Client: The target is the Vibrio chaperone SicP: MNHELLLNRLGEKLGLPLVFDQSNQCMLLLDEHLMVSIAPNDQDWMLRCMLTTVEPEIEGKTFKRALQLNHALNELGIGHIFYEESTRALIYQVRIHSPQNGDEIFEQLTEVVSQYEQLYTDFHQNNLSNEHVTSLGGVHYAD

The starting antibody Fv, with HC and LC each numbered sequentially, is: VH: EVQLVESGGGLVQPGGSLRLSCAASGFTLDDYRMDWVRQAPGKGLEWVADVSPSDGFPIYNQRFKGRFTLSVDRSKNTLYLQMNSLRAEDTAVYYCARGGSPEKKKRYWGQGTLVTVSS VL: DIQMTQSPSSLSASVGDRVTITCKASQDVARLLAWYQQKPGKAPKLLIYSASRLATGVPSRFSGSGSGTDFTLTISSLQPEDFATYYCQQRLAQPRTFGQGTKVEIK

The two are predicted to dock like this:
């Protein structure tokens, strides 16, 4: 598996010159707000999507919401949320198993980005009071 | 108050050059992705190019085959679009626009500047 | 380039009508799609971002839906100020292409 060739193919589809940096990661900022890190891990790619920084005043509510969403994500088999203490960030992580070509990578990225956008919005438009949120797992809600 | 003011449009002959300016006020230009978008008379919108502070690189619509170049003067908080080898089909109103995050839920556009390429 | 195709190219409607405009992408653009309103002689105005999210100050009669390749803008009850041209734009890949526009005219 040539991860650099696959990343170049993805870059062609996104119209961006993508390279892995010195930390073996490629950072994407989509639509000015959706931050995605791509890193190879053996045969797979790990996608890490920045959801939010955890504010101390609402830390308990934020973690409770993340746990609720994780339950739904696990039932759907579409990744998980974890907390990175050094940055105080909630991260949505998805593994892409053994990617084979640029079309496959692009297809899987767009699926992850769609899910990521919904999760991102949940943490940024949802006031964590549960007043206007009716779904969990980041896949559906109604206002 | 966020404002974007385009200037530098006018009448130019085919093969000529123009430099459009987008003067920004109410924010620091380097903090946001900035776009140029054009619209031919009676036609739809067409994305021309952008530059992102995080990427540091301008990205162009390849339709223009390297004829257009973005640059930034940070001391004047102004974005430029250098247009060379102009053709009749480049006749359009040129808008600059500021991107925004979903938390801001806004995009800001200038009033546009008209470029007419005609003999 | 990802091509964006709107339907219809134009439509005539009366005040109070429900209006639906569709936008189809030639490739999956996830939810990274925006809708704009433009009145003659004016710059475009953002209506919808991320496929379904209302921009600041946009009336709730506007709504967006879709993901992937098929997207819809709906105006639930058309008002006199809604007669304009509407554009979709994908924001996943560069160039960030627009649809050709849909003109909404008074009947």
């Amino acid at each position: 598996m040539n991860h650099e060739l696959l990343l170049n193919r993805l870059g062609e589809k996104l119209g961006l010159p993508l390279v892995f940096d010195q930390s073996n990661q490629c950072m994407l900022l989509l639509d000015e707000h959706l931050m995605v890190s791509i890193a190879p891990n053996d045969q797979d790619w790990m996608l890490r999507c920045m959801l939010t920084t955890v504010e101390p005043e609402i830390e308990g509510k934020t973690f409770k919401r993340a746990l609720q969403l994780n339950h739904a994500l696990n039932e759907l088999g579409i990744g998980h949320i974890f907390y990175e203490e050094s940055t105080r960030a909630l991260i949505y992580q998805v593994r892409i198993h053994s990617p084979q070509n640029g079309d496959e990578i692009f297809e899987q990225l767009t699926e992850v980005v769609s899910q990521y956008e919904q999760l991102y919005t949940d943490f940024h438009q949802n006031n964590l009071s549960n007043e206007h949120v009716t779904s969990l797992g980041g896949v559906h809600y109604a206002d | 108050e966020v404002q974007l003011v385009e200037s530098g449009g006018g009448l130019v002959q085919p093969g000529g050059s123009l430099r459009l300016s987008c003067a920004a006020s109410g924010f620091t230009l380097d903090d946001y992705r900035m776009d140029w978008v054009r619209q031919a008379p009676g036609k739809g919108l067409e994305w021309v190019a952008d530059v992102s502070p995080s990427d540091g690189f301008p990205i162009y619509n390849q339709r223009f085959k390297g004829r257009f170049t973005l640059s930034v003067d940070r001391s004047k908080n102004t974005l430029y679009l250098q247009m060379n080898s102009l053709r009749a089909e480049d006749t359009a109103v040129y808008y600059c626009a500021r991107g925004g995050s979903p938390e801001k839920k806004k995009r800001y556009w200038g009033q546009g500047t008209l470029v007419t390429v005609s003999s | 380039d990802i091509q964006m195709t709107q339907s219809p190219s134009s439509l005539s409607a009366s005040v109070g009508d429900r209006v639906t405009i569709t936008c189809k992408a030639s490739q999956d653009v996830a939810r990274l799609l925006a809708w704009y309103q433009q009145k003659p002689g004016k710059a475009p105005k953002l209506l919808i971002y991320s496929a379904s999210r209302l921009a600041t100050g946009v009336p709730s009669r506007f709504s967006g839906s879709g993901s992937g390749t098929d997207f819809t803008l709906t105006i639930s009850s058309l008002q006199p100020e809604d007669f304009a041209t509407y554009y979709c734009q994908q924001r996943l890949a560069q160039p960030r292409t627009f649809g050709q526009g849909t003109k909404v005219e008074i009947k």

Consultant: All structures and outcomes here are computed predictions, unchecked by experiment.

Client: Does LC D28Y+L32V+Y49W+R91K compromise binding relative to the starting template?

Consultant: Yes, predicted binding falls sharply, and the antibody has no reliable placement. In the template, LC D28 hydrogen-bonds to target T110, LC L32 rests against target D31 and V113, and LC R91 forms salt bridges with target D31 and E32. LC Y49 has no steady contact. Lysine may span those acids less well than arginine, but no change is isolated.

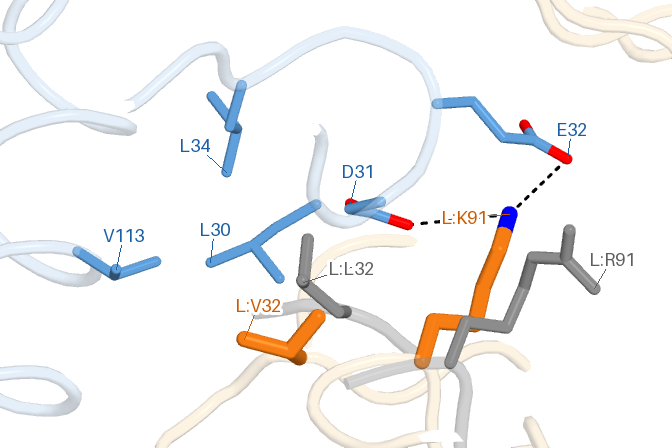
LC R91K and L32V near target D31, E32 and V113, with old side chains gray, new ones orange and target residues blue. Throughout, dashed lines are the polar contacts of just the one model drawn; the text goes by what most predictions agree on, which may be fewer bonds.

Client: What's the likely effect of HC G100T?

Consultant: Likely no real change. Glycine in this CDR-H3 position only grazes target E32, whereas threonine makes a backbone hydrogen bond to it. HC D35 also ends up near that acid, so repulsion may offset the bond.

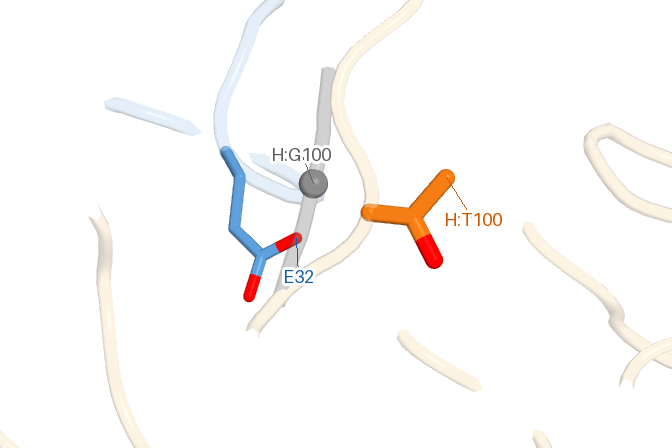
HC G100T beside target E32.

Client: Is LC Q94Y predicted to bind more strongly?

Consultant: Yes, it appears stronger and becomes the template. This CDR-L3 position keeps its backbone hydrogen bond to target L14 and its contact with G15, and now also reaches L16. The ring's broad nonpolar face probably suits that leucine, outweighing a lost salt bridge between LC R96 and target E32.

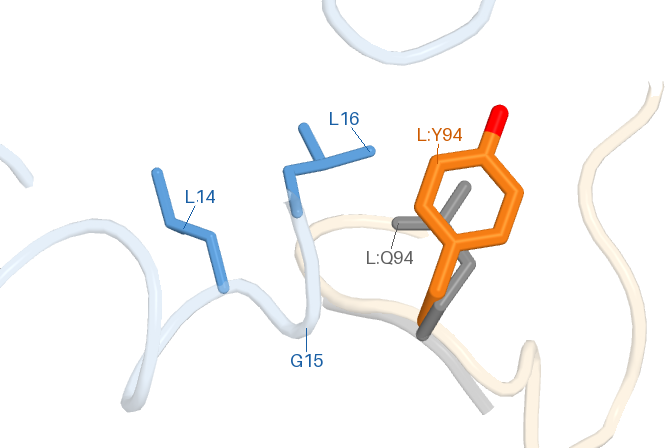
LC Q94Y with target L14, G15 and L16.

Client: Would LC Y94M likely compromise the hold on the target?

Consultant: Yes, likely severely, with no dependable binding arrangement. Flexible methionine may be a poor substitute for a flat ring against target G15 and L16. Glutamine was tolerated, though, so the contacts don't explain the size of the loss.

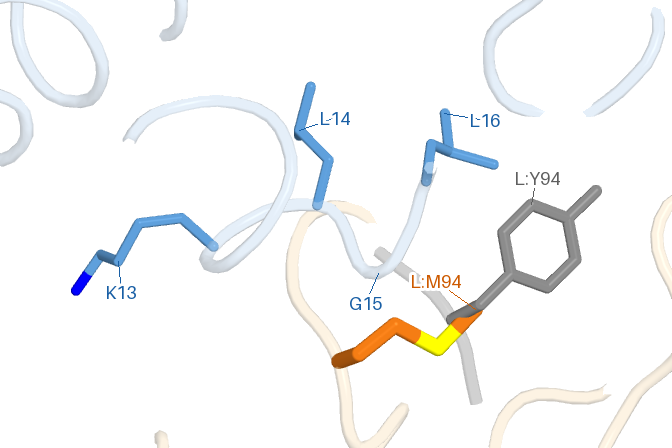
LC Y94M with target K13, L14, G15 and L16.

Client: Could you check whether HC G100R+LC L92W gives the target a stronger partner?

Consultant: No, a far weaker one is predicted, its position uncertain. LC L92 nestles among target L14, L30 and F106, where tryptophan may be too bulky. Arginine could attract target E32, but needs much more room than HC G100. Either could be responsible.

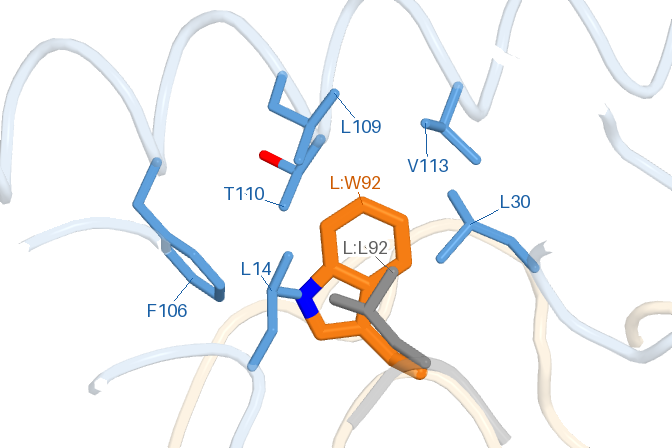
LC L92W laid onto the template's pose, near target L14, L30 and F106.

Client: Before I order HC G100E+P102E, does it hurt binding?

Consultant: Yes, predicted binding suffers badly, and no clear pose emerges. HC P102 lies against target H33, and replacing it may loosen CDR-H3. Glutamate at HC 100 would also bring negative charge toward target E32.

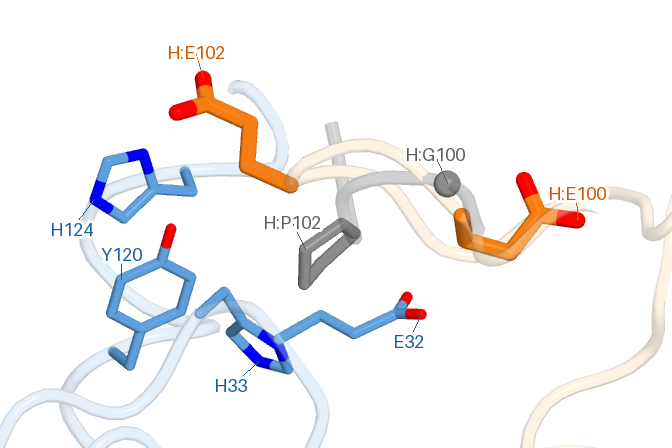
HC P102E and G100E near target E32 and H33.

Client: Does HC P102L+E103Q+LC L32I+Y49A compromise binding?

Consultant: Yes, heavily in the prediction, leaving the docking unresolved. In this template HC P102 meets target H33, HC E103 hydrogen-bonds to target Y120, and framework LC Y49 to target Q125. LC L32 sits against target D31, L34 and V113. Alanine cannot keep tyrosine's bond, and isoleucine branches differently from leucine, but their effects can't be separated.

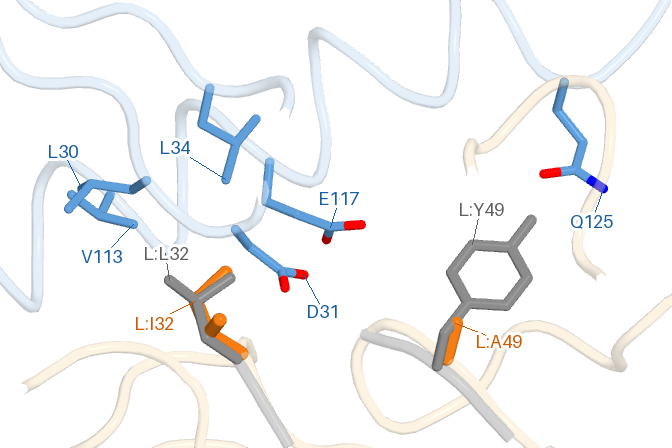
LC L32I and Y49A near target D31, L34, V113 and Q125.

Client: What's the likely effect of HC R33F+E103P?

Consultant: Likely a large loss, without a trustworthy pose. HC R33, in CDR-H1, lies against target E32, and phenylalanine removes a positive charge there. Proline gives up the side chain with which HC E103 bonds to target Y120, and may distort the loop.

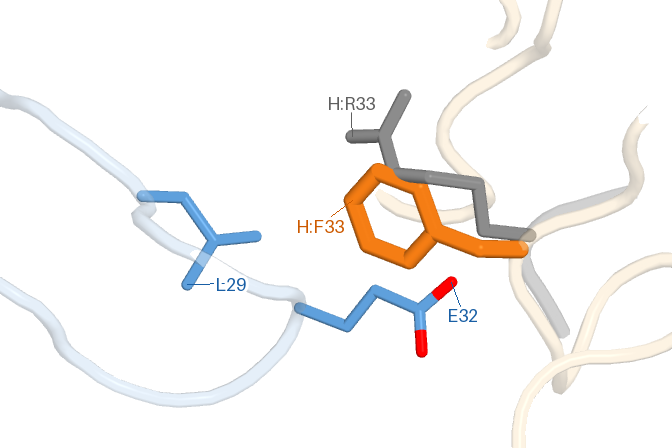
HC R33F laid onto the template's pose, near target L29 and E32.

Client: Is LC L32Y predicted to bind more strongly?

Consultant: No, it appears far weaker and finds no settled position. This single change shows that the CDR-L1 site is sensitive. Leucine fits among target D31, L34 and V113, a space probably too tight for tyrosine.

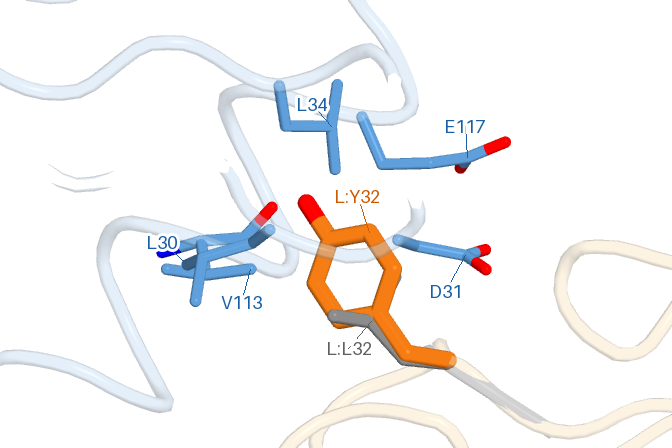
LC L32Y laid onto the template's pose, near target D31, L34 and V113.

Client: Would HC K105N+LC L32A+S50K+L92I likely compromise the hold?

Consultant: Yes, likely by a lot, and the placement becomes unreliable. HC K105 only brushes target Q125, but the other changes shrink LC L32, reshape LC L92 and replace the serine that hydrogen-bonds to target E117. Lysine complements that acid's charge, yet may be too long.

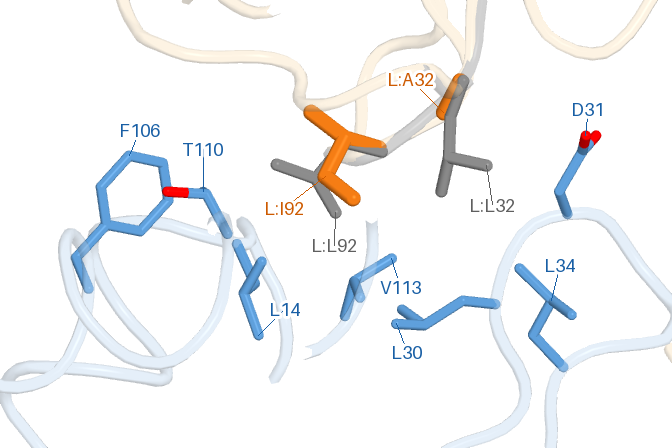
LC L92I and L32A laid onto the template's pose, near target L14, L30, L34, F106 and V113.

Client: Could you check whether HC G100T+LC R53N gives a stronger partner?

Consultant: Yes, a stronger one is predicted, and both changes enter the template. In CDR-L2, arginine's salt bridge with target E117 gives way to asparagine's hydrogen bonds with E117 and T121. HC T100 again bonds to target E32. HC K105 gains a hydrogen bond to target H33, while HC E103 loses its bond to target Y120. HC G100T was neutral earlier, hinting that the short amide suits this helix, but LC R53N is never tried alone.

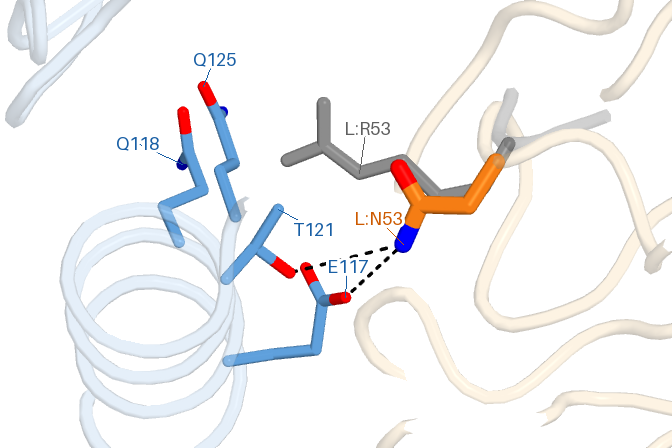
LC R53N with target E117 and T121.

Client: Before I order HC E103Y+LC D28Y+L32M+S50D, does it hurt binding?

Consultant: Yes, the predicted loss is large, with no convincing pose. HC E103 now has no steady contact to lose. However, LC S50D puts an acid beside target E117, LC D28Y removes the aspartate bonded to target T110, and LC L32M alters a sensitive fit. Any could contribute.

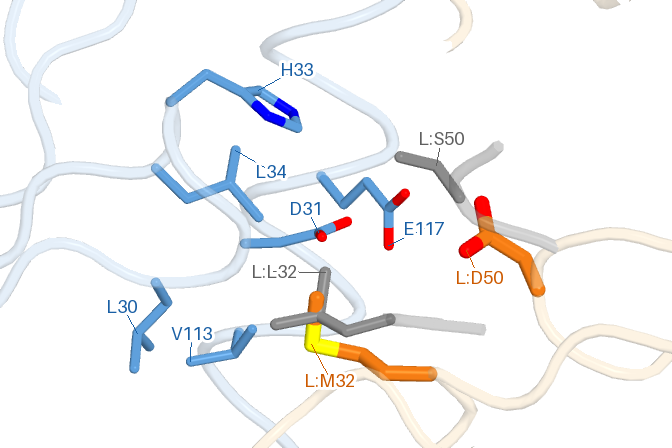
LC L32M and S50D near target D31, L34, V113 and E117.

Client: Does HC R33F alone compromise binding?

Consultant: Yes, predicted binding drops steeply and the pose becomes uncertain. Arginine lies against target E32, so this template may depend on its positive charge near that acid.

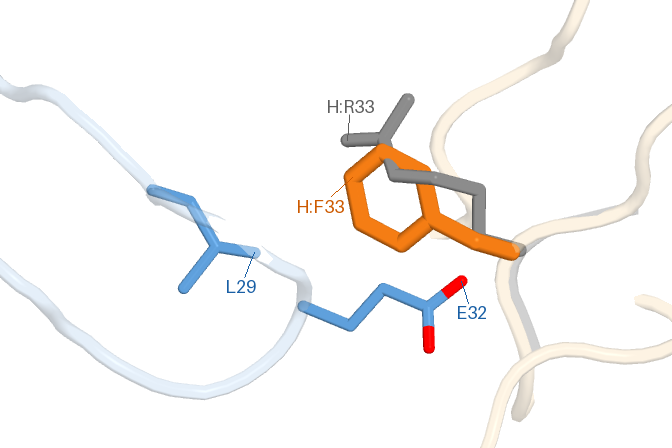
HC R33F laid onto the template's pose, near target L29 and E32.

Client: What's the likely effect of HC R33F+S52L+D55N+LC R96K?

Consultant: Likely a gain, and all four are carried forward. HC F33 contacts target L29 as well as E32. LC K96 forms a salt bridge with target E32, where the arginine only skimmed target D31. HC 52 and 55 have no steady contact before or after. HC D50 now sits near target E32, while HC I59 and K105 lose their contacts with target L16 and H33, respectively.

Since HC R33F fared badly alone, its value depends on its companions. Perhaps lysine supplies the missing charge, letting the ring exploit target L29, though no variant isolates that.

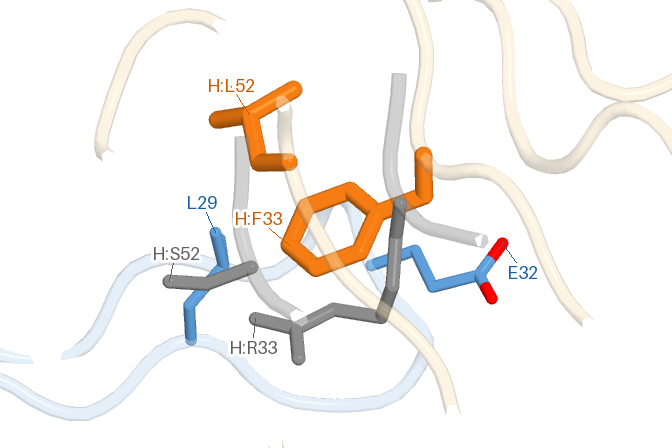
HC R33F and S52L with target L29 and E32.

Client: Is HC G99A+LC Y94G predicted to bind more strongly?

Consultant: No, it appears much weaker, although a pose persists. HC A99 presses more closely on target E32 than glycine did, and LC K96 loses its salt bridge there. LC G94 keeps the backbone bond to target L14 but loses contact with G15 and L16. Both the missing ring and crowding near the acid could matter.

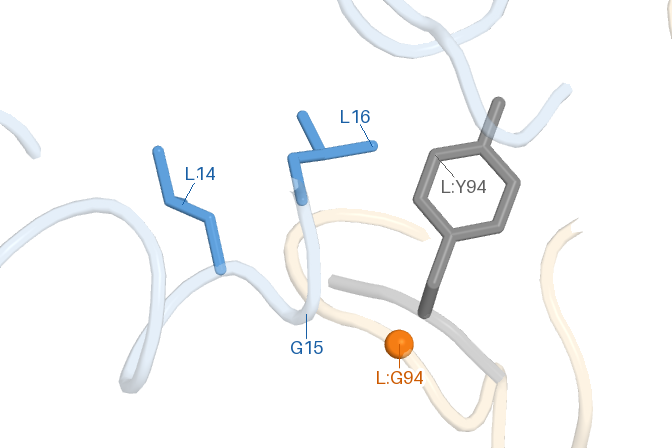
LC Y94G with target L14, G15 and L16.

Client: Would HC K104L likely compromise the hold?

Consultant: Yes, likely greatly, with no well-defined placement. Lysine lies against target H33, and leucine is shorter, branched and uncharged. Charge may matter near this acidic loop, but that contact alone doesn't explain such a loss.

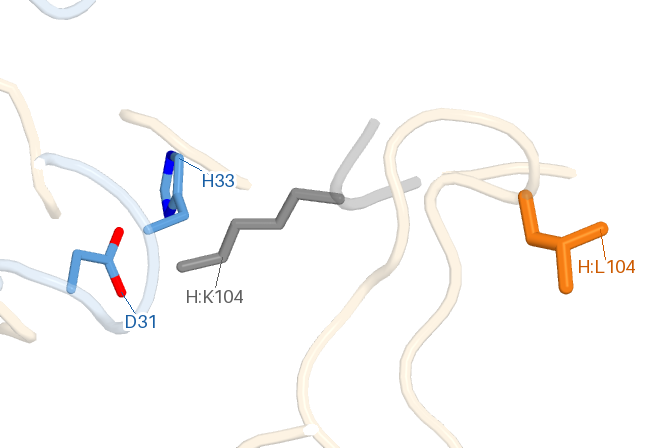
HC K104L laid onto the template's pose, near target D31 and H33.

Client: Which design is best overall?

Consultant: The one carrying HC R33F+S52L+D55N+G100T and LC R53N+Q94Y+R96K. Its interface is confidently modelled, and it is predicted to bind far better than the start: VH: EVQLVESGGGLVQPGGSLRLSCAASGFTLDDYFMDWVRQAPGKGLEWVADVLPSNGFPIYNQRFKGRFTLSVDRSKNTLYLQMNSLRAEDTAVYYCARGTSPEKKKRYWGQGTLVTVSS VL: DIQMTQSPSSLSASVGDRVTITCKASQDVARLLAWYQQKPGKAPKLLIYSASNLATGVPSRFSGSGSGTDFTLTISSLQPEDFATYYCQQRLAYPKTFGQGTKVEIK

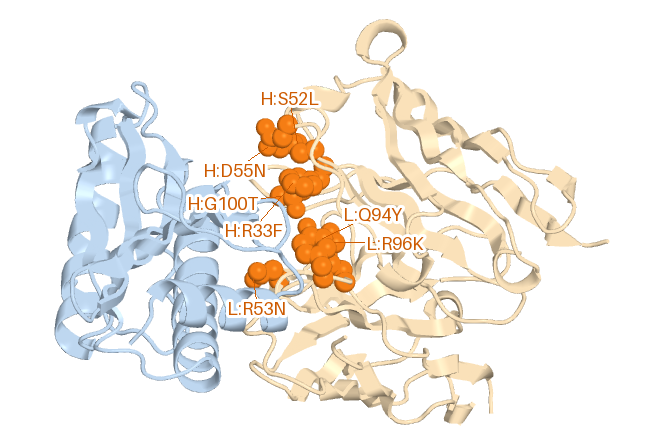
The final complex, with the target pale blue, the binder pale orange and side chains that differ from the start as orange spheres.

Client: What does this target want from a binder?

Consultant: The predictions favor a snug nonpolar fit, with leucines at LC 32 and 92 against target L34 and V113, and L14, L30 and F106, respectively. Tyrosine at LC 94 covers target G15 and L16 while its backbone bonds to L14.

Target D31 and E32 favor positive partners, LC R91 and K96, with HC T100 adding hydrogen bonding and HC K104 beside target H33. HC F33 reaches target L29, but is favored only with its accompanying changes. Along the helix, short polar side chains suit: LC D28 at target T110, and LC S50 and N53 at target E117, which LC R31 also pairs with.

The predictions argue against replacing either leucine, the tyrosine or HC K104, and against dropping HC R33 on its own. More tentatively, avoid adding acids near target E32 or E117.